# Designing a minibinder for a Leuconostoc winged helix-turn-helix transcriptional regulator

Target sequence: MIEETVEVHCNAYQVLKILKPKWTTDILVQILQNNTHFGTLLRSLPDINPRSLAIRLRFLEEQGILIRTKKNVNPPQFTYQLTKKGENMRPIFNAMNQWFDENI

Starting binder: SLEDQLGRLLGQMEDKLDEYFELRRQLRKAEAEGASEEVIQRLRRAIKKVEGEEDKVFKKVMALMAKIAKANQ

Backbone model:
Amino acid sequence: MIEETVEVHCNAYQVLKILKPKWTTDILVQILQNNTHFGTLLRSLPDINPRSLAIRLRFLEEQGILIRTKKNVNPPQFTYQLTKKGENMRPIFNAMNQWFDENI
Amino acid sequence: SLEDQLGRLLGQMEDKLDEYFELRRQLRKAEAEGASEEVIQRLRRAIKKVEGEEDKVFKKVMALMAKIAKANQ
Repeated sequence: MIEETVEVHCNAYQVLKILKPKWTTDILVQILQNNTHFGTLLRSLPDINPRSLAIRLRFLEEQGILIRTKKNVNPPQFTYQLTKKGENMRPIFNAMNQWFDENI
Repeated sequence: SLEDQLGRLLGQMEDKLDEYFELRRQLRKAEAEGASEEVIQRLRRAIKKVEGEEDKVFKKVMALMAKIAKANQ
């Protein structure tokens, strides 16, 4: 989705724009829980198709949040690990979960 | 196994998507640099070819996933 925005100088908003595309938060939660293989991610996210999953993972890689590793085996295997930048999002998710638990 | 076959097809699909997005990057760069119409059209044709190849693999993935789902009923 292409969004026309007037940029508000709020760094939190820029982080939320990274998370806004469909499936992005769902994928990150799975990887934070050590679900790091393409096939297991696909099975854990009902209703995502495999093309959409691959495109979203590439987006997160381009943002520097994930590192994709291709194992040179037959068949090829792909795993996704959080970078340091990606791991630094963990406290953010924890804080949001805590807010939800305390206020909802 | 069906899971091994699925893993193979998913890997092929990811490889084709990598090719697609690399060509898209090259096209954007060529357009930004004012490359000739011949270069632009060559890249567009290459993108269309890879897109078709990826779509064939994707359809095989979807068919195999449907087969696995039916077998697990």

All structures are computed, and every statement about binding comes from a prediction of the interface rather than a measurement.

## F to M at position 21

Replacing F with M at position 21 ranks worse, so the starting design remains the parent. Both side chains, on the binder's first helix, lie against target I55 and R58. Elsewhere, some contacts form while others disappear, including the salt bridge from binder E3 to target R43. A flat ring may suit this surface better than a flexible chain.

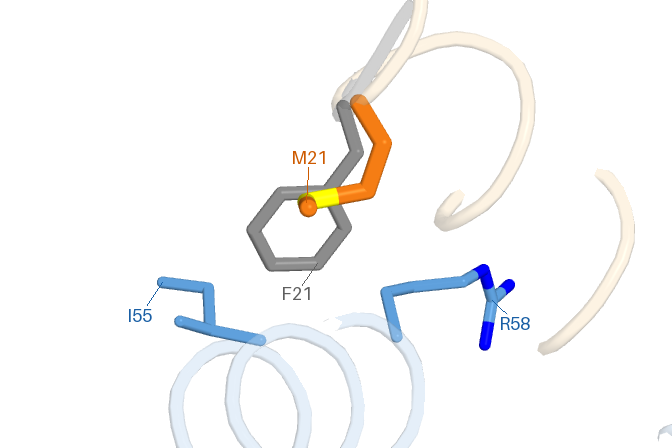
F to M at position 21 near target I55 and R58, with the old binder overlaid on the new pose: old side chain gray, new one orange, target residues blue. Each close-up shows one of several predicted models, with close polar atoms joined by dashes; the text counts only contacts that most of the models share.

## E to I at position 3, L to Y at position 17

This candidate is predicted to bind far more weakly and is dropped. In the parent's first helix, E3 pairs with target R43 and L17 grazes target A54. The candidate has no reliable pose, so crowding by the larger Y17 is only a guess.

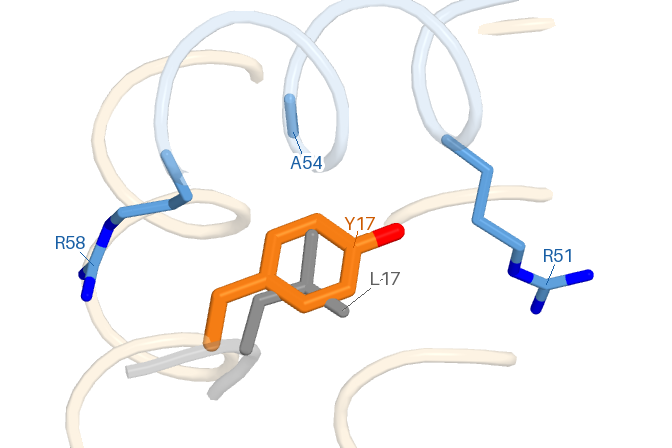
L to Y at position 17, with target R51, A54 and R58.

## D to M at position 4

With M in place of D at position 4, the design ranks better and becomes the parent. D4 only brushes target P75, and M4 brushes that residue and N74. Binder E3 loses its salt bridge to target R43. These contacts do not explain the gain, though removing a charge beside the target's loop may help.

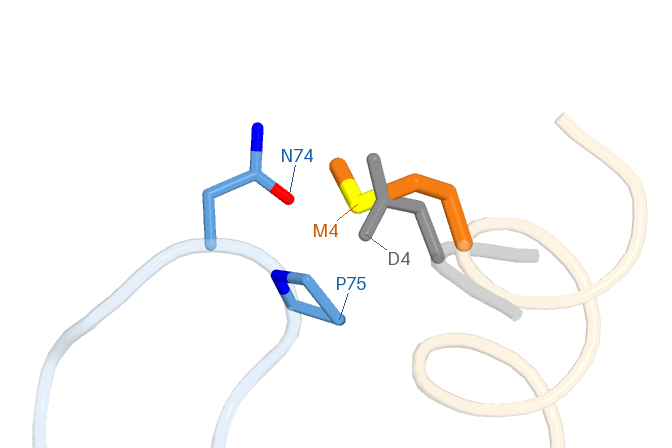
D to M at position 4, beside target N74 and P75.

## E to Y at position 14

The replacement of E with Y at position 14 is expected to give a stronger binder and is carried forward. E14, midway along the first helix, rests on target F38 and F78, hydrogen bonds to Y80, and makes a salt bridge and backbone hydrogen bond with R58. Y14 gives up the links to R58, keeps the rest, and adds packing against target A54 and R68. This largely aromatic patch probably prefers a less polar occupant.

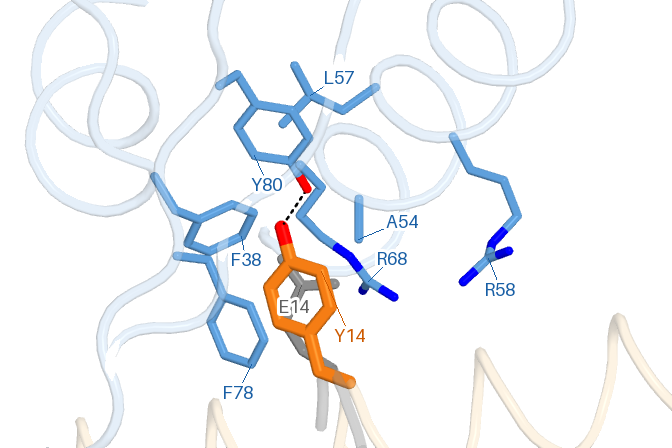
E to Y at position 14, among target F38, A54, R58, R68, F78 and Y80.

## M to N at position 4

Changing M to N at position 4 leaves the ranking about the same, and the parent stays. In this comparison both residues sit against target P75, suggesting that the site does not require a hydrophobic side chain.

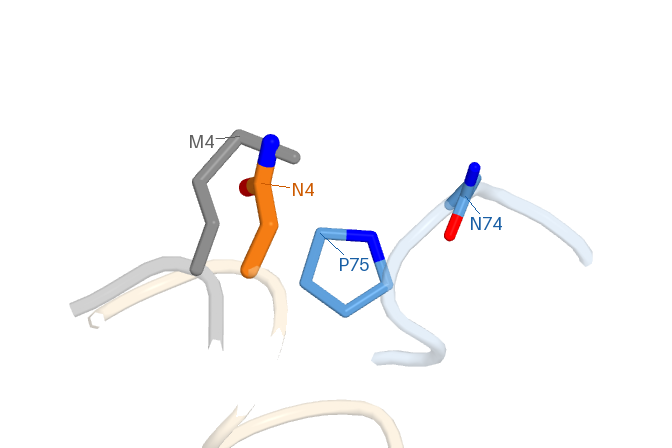
M to N at position 4, with target N74 and P75.

## Y to V at position 14, F to Y at positions 21 and 58

Together these replacements are predicted to bind more tightly, and all enter the parent. V14 retains target F38 and F78 but loses A54, R68 and the hydrogen bond to Y80. Y21 keeps target R58 and lets go of I55. On the second helix, Y58 keeps target P50 and R51 but loses N49. Binder L10 gains target L42. The mostly lost contacts do not account for the improvement, and no single replacement can take the credit.

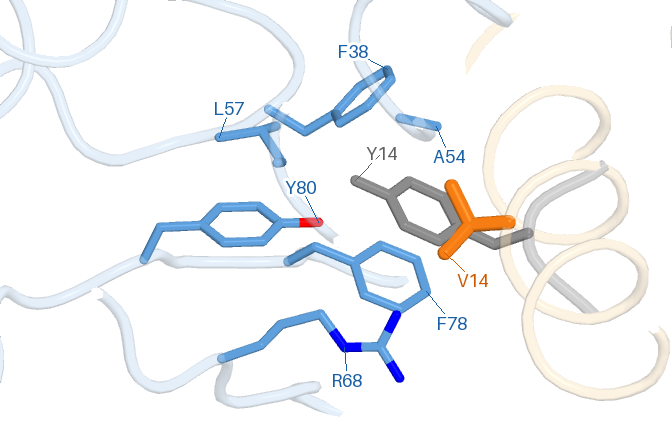
Y to V at position 14, with target F38, A54, R68, F78 and Y80.

## E to Y at position 54

Putting Y in place of E at position 54 ranks far worse, and the parent is unchanged. E54, on the second helix, forms a salt bridge with target R51. With Y54, no dependable pose emerges. The lost charge, the added bulk, or both could be responsible.

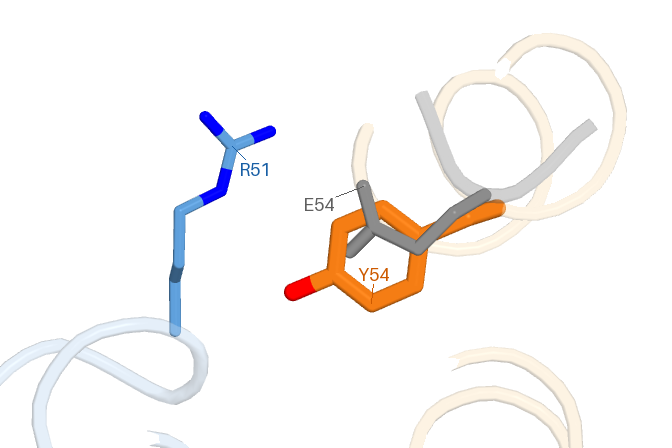
E to Y at position 54, next to target R51.

## M to N at position 4 in the newer parent

Here, M to N at position 4 makes little difference to predicted binding, so M4 stays. M4 packs against target P75, whereas N4 only skims it. Close packing at this spot appears to matter little.

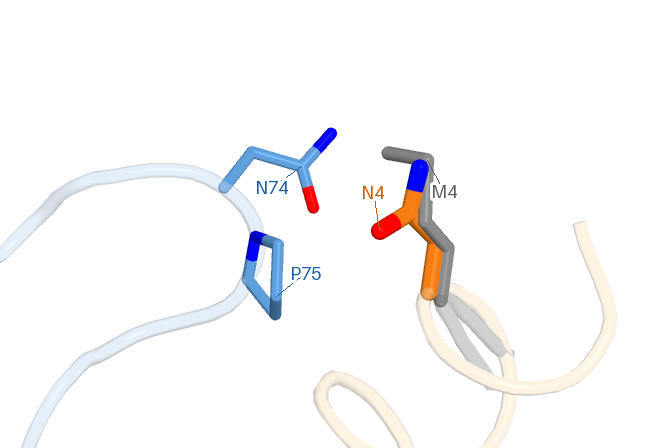
M to N at position 4, beside target N74 and P75.

## G to D at position 11, D to K at position 18

This candidate is expected to be a much weaker binder and is set aside. In the parent's first helix, G11 lies close to target P76 and F78, while D18 bridges to R58 and R68. The candidate adopts a different pose, with D11 paired to target R51 and K18 grazing P50. A lysine facing arginines would be repelled, and a side chain at position 11 may not fit; either could displace the binder.

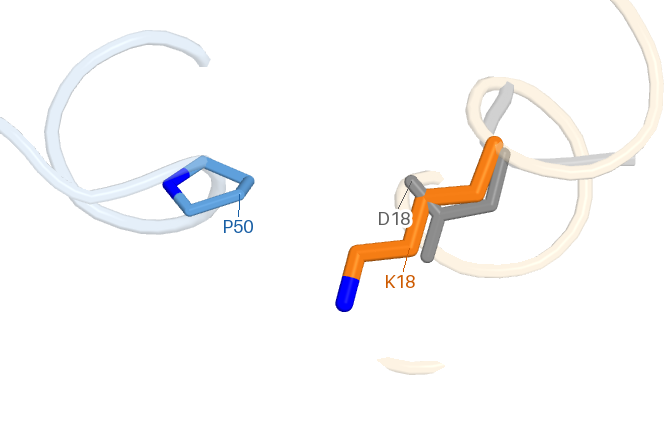
D to K at position 18 with target P50, the old binder overlaid on the new pose.

## R to E at position 8, L to K at position 17, K to E at position 67

The combination ranks far worse and is not kept. In the parent, R8 rests on target P75, L17 lightly touches target R51 and A54, and K67 has no stable partner. The candidate cannot be placed with confidence. A lysine near target R51 is a plausible liability, but its effect is not isolated.

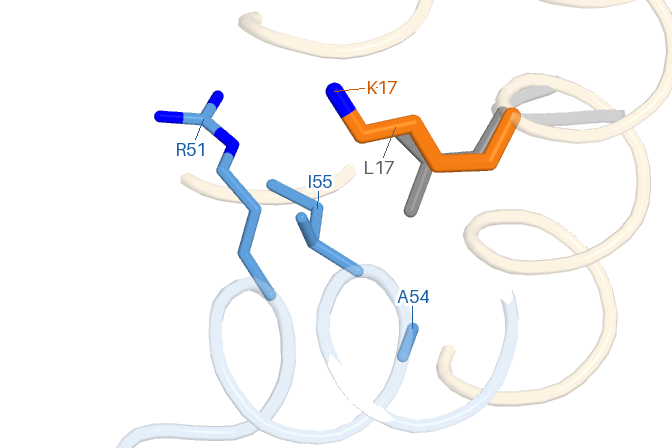
L to K at position 17 near target R51, A54 and I55, the candidate overlaid on the parent's pose.

## V to I at position 14, Y to F at position 21

Tighter binding is predicted for this pair, which becomes the parent. I14 covers target F38 and F78 as V14 does, with a slightly larger side chain. The restored F21 keeps target R58 and regains I55, which binder L17 now also packs against. Fuller hydrophobic packing is a likely explanation, though the two contributions cannot be separated.

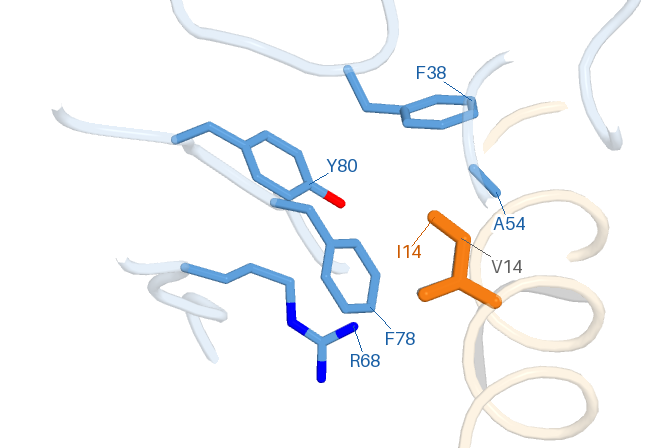
V to I at position 14, with target F38, A54, R68, F78 and Y80.

## M to L at position 4, R to Q at position 8, E to L at position 22

These replacements rank about level with the parent, which is retained. L4 adds target N74 to the P75 contact of M4. Q8 preserves the hydrogen bond to target N74 and the packing on P75 that R8 provides. L22, like E22, hardly reaches target R58. These peripheral positions seem tolerant.

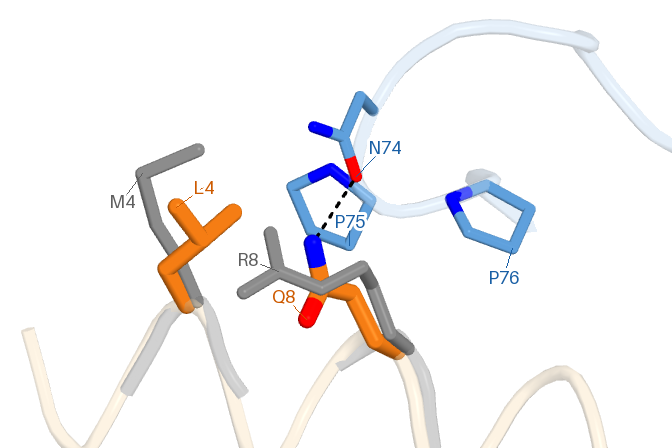
M to L at position 4 and R to Q at position 8, along target N74, P75 and P76.

## D to E at position 15, Y to S at position 58, V to I at position 61

Predicted binding is far weaker with this set, so it is discarded. E15 preserves the salt bridge to target K70, and I61 meets target P50 as V61 does. S58 keeps target P50 but loses R51, and binder D55 also loses its salt bridge to R51. Other packing shifts in both directions. Removal of the ring is the leading suspect, since the other replacements are conservative.

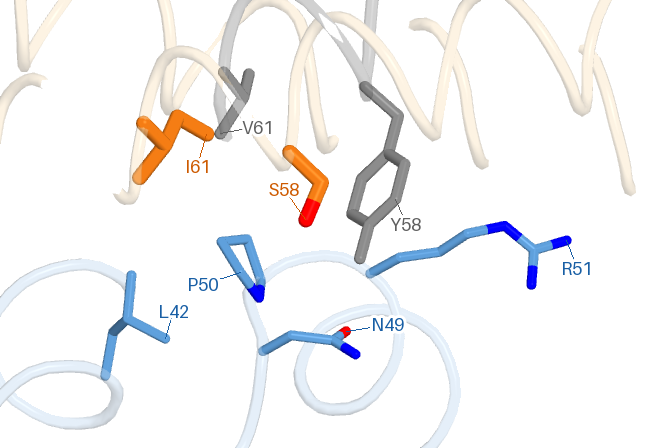
Y to S at position 58 and V to I at position 61, with target L42, N49, P50 and R51.

## Y to K at position 58

On its own, Y to K at position 58 ranks far worse, and Y58 stays. The ring lies across target P50 and R51, whereas K58 merely grazes R51. The salt bridge from binder D55 to target R51 again disappears, although binder L17 and E54 gain packing there. Lysine probably fails to replace the broad ring surface while adding a positive charge beside an arginine.

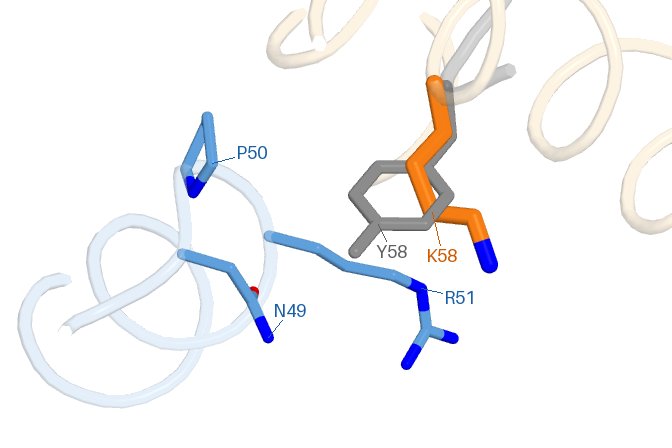
Y to K at position 58, by target N49, P50 and R51.

## M to D at position 13, L to T at position 17, M to Q at position 65

A much weaker binder is expected from these replacements, and none is kept. M13 packs against target P50 and R51, and M65 against L42 and P50; D13 and Q65 barely reach those partners. T17 retains target I55 and adds A54, while binder Y58 loses target P50. Polar side chains likely erode the hydrophobic cover that both helices give this proline.

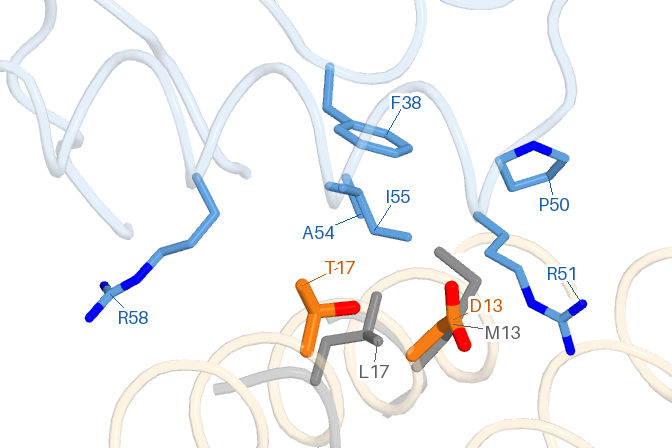
M to D at position 13 and L to T at position 17, with target F38, P50, R51, A54, I55 and R58.

## E to D at position 22

The ranking hardly moves with E to D at position 22, so the parent stands. D22 forms a salt bridge with target R58, which E22 scarcely touches. The new pair may add little because binder D18 already engages that arginine.

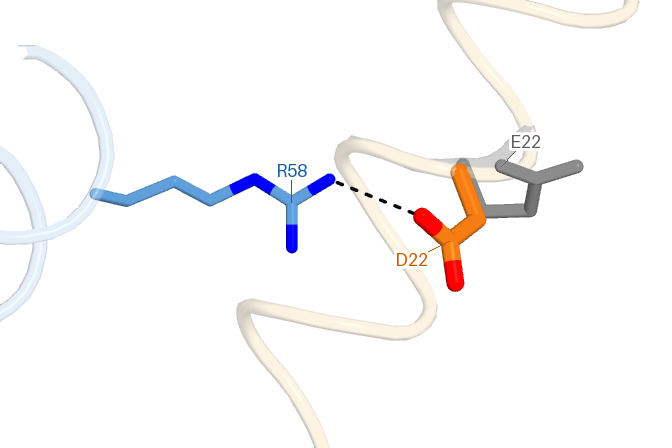
E to D at position 22, near target R58.

## I to F at position 14, D to N at position 15

This pair is predicted to bind far more weakly and is dropped. F14 keeps target F38 and F78 and adds A54, but N15 loses the salt bridge to target K70. Binder R8, L10 and F21 also lose packing, while Y58 gains a hydrogen bond to target N49. Since tyrosine was accommodated at position 14 in an earlier parent, ring size alone is a doubtful explanation; the missing charge may contribute.

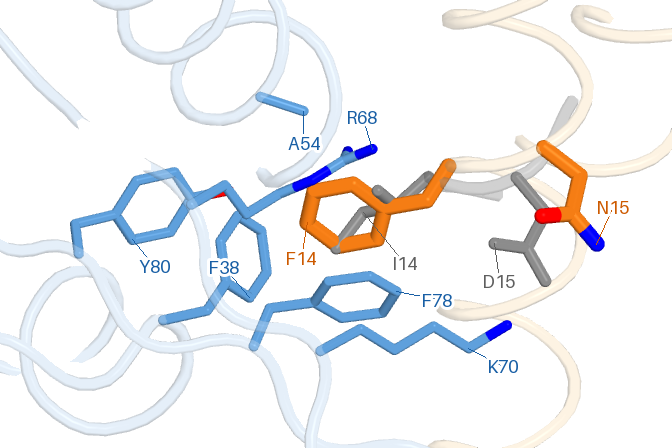
I to F at position 14 and D to N at position 15, with target F38, A54, R68, K70, F78 and Y80.

## R to Y at position 8, E to D at position 54

The candidate ranks worse, leaving the parent in place. Y8 keeps the hydrogen bond to target N74 and spreads its packing from P75 to N74 and P76. D54 still pairs with target R51. Binder M13 gains target F38, while L10 loses target P50. The contacts offer no clear cause for the decline.

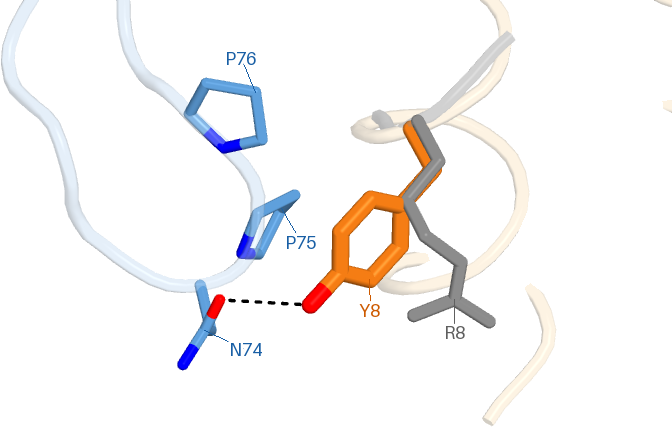
R to Y at position 8, against target N74, P75 and P76.

## The resulting design

The best design is the parent that arises from V to I at position 14 and Y to F at position 21: SLEMQLGRLLGQMIDKLDEYFELRRQLRKAEAEGASEEVIQRLRRAIKKVEGEEDKVYKKVMALMAKIAKANQ

Relative to the start, it carries D to M at position 4, E to I at position 14, and F to Y at position 58. It ranks far better, and its modelled interface is confident.

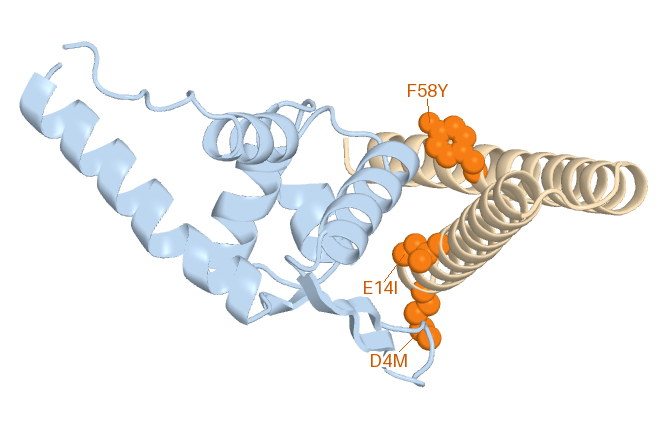
The whole complex, target pale blue and binder pale orange, with side chains that differ from the start as orange spheres.

## What this target wants

The predictions favor hydrophobic packing flanked by acidic residues. Binder L10, M13, V61, M62 and M65 surround target P50, and an aromatic residue at position 58 spans target P50 and R51. Position 14 suits an uncharged residue such as isoleucine against target F38 and F78. Binder L17 and F21 cover target I55, with F21 also lying on R58.

Acids meet the target's positive charges: binder D15 pairs with K70, D18 with R58 and R68, and E54 and D55 with R51. Binder positions 4, 8 and 22 allow more variety, although position 4 ranks better without its aspartate.

The predictions argue against lysine at position 58, tyrosine at 54 and methionine at 21. Less certainly, because the evidence comes from combined replacements, they discourage changing G11 or L17, removing the acids at 15 and 18, shrinking the residue at 58, and making positions 13 and 65 polar.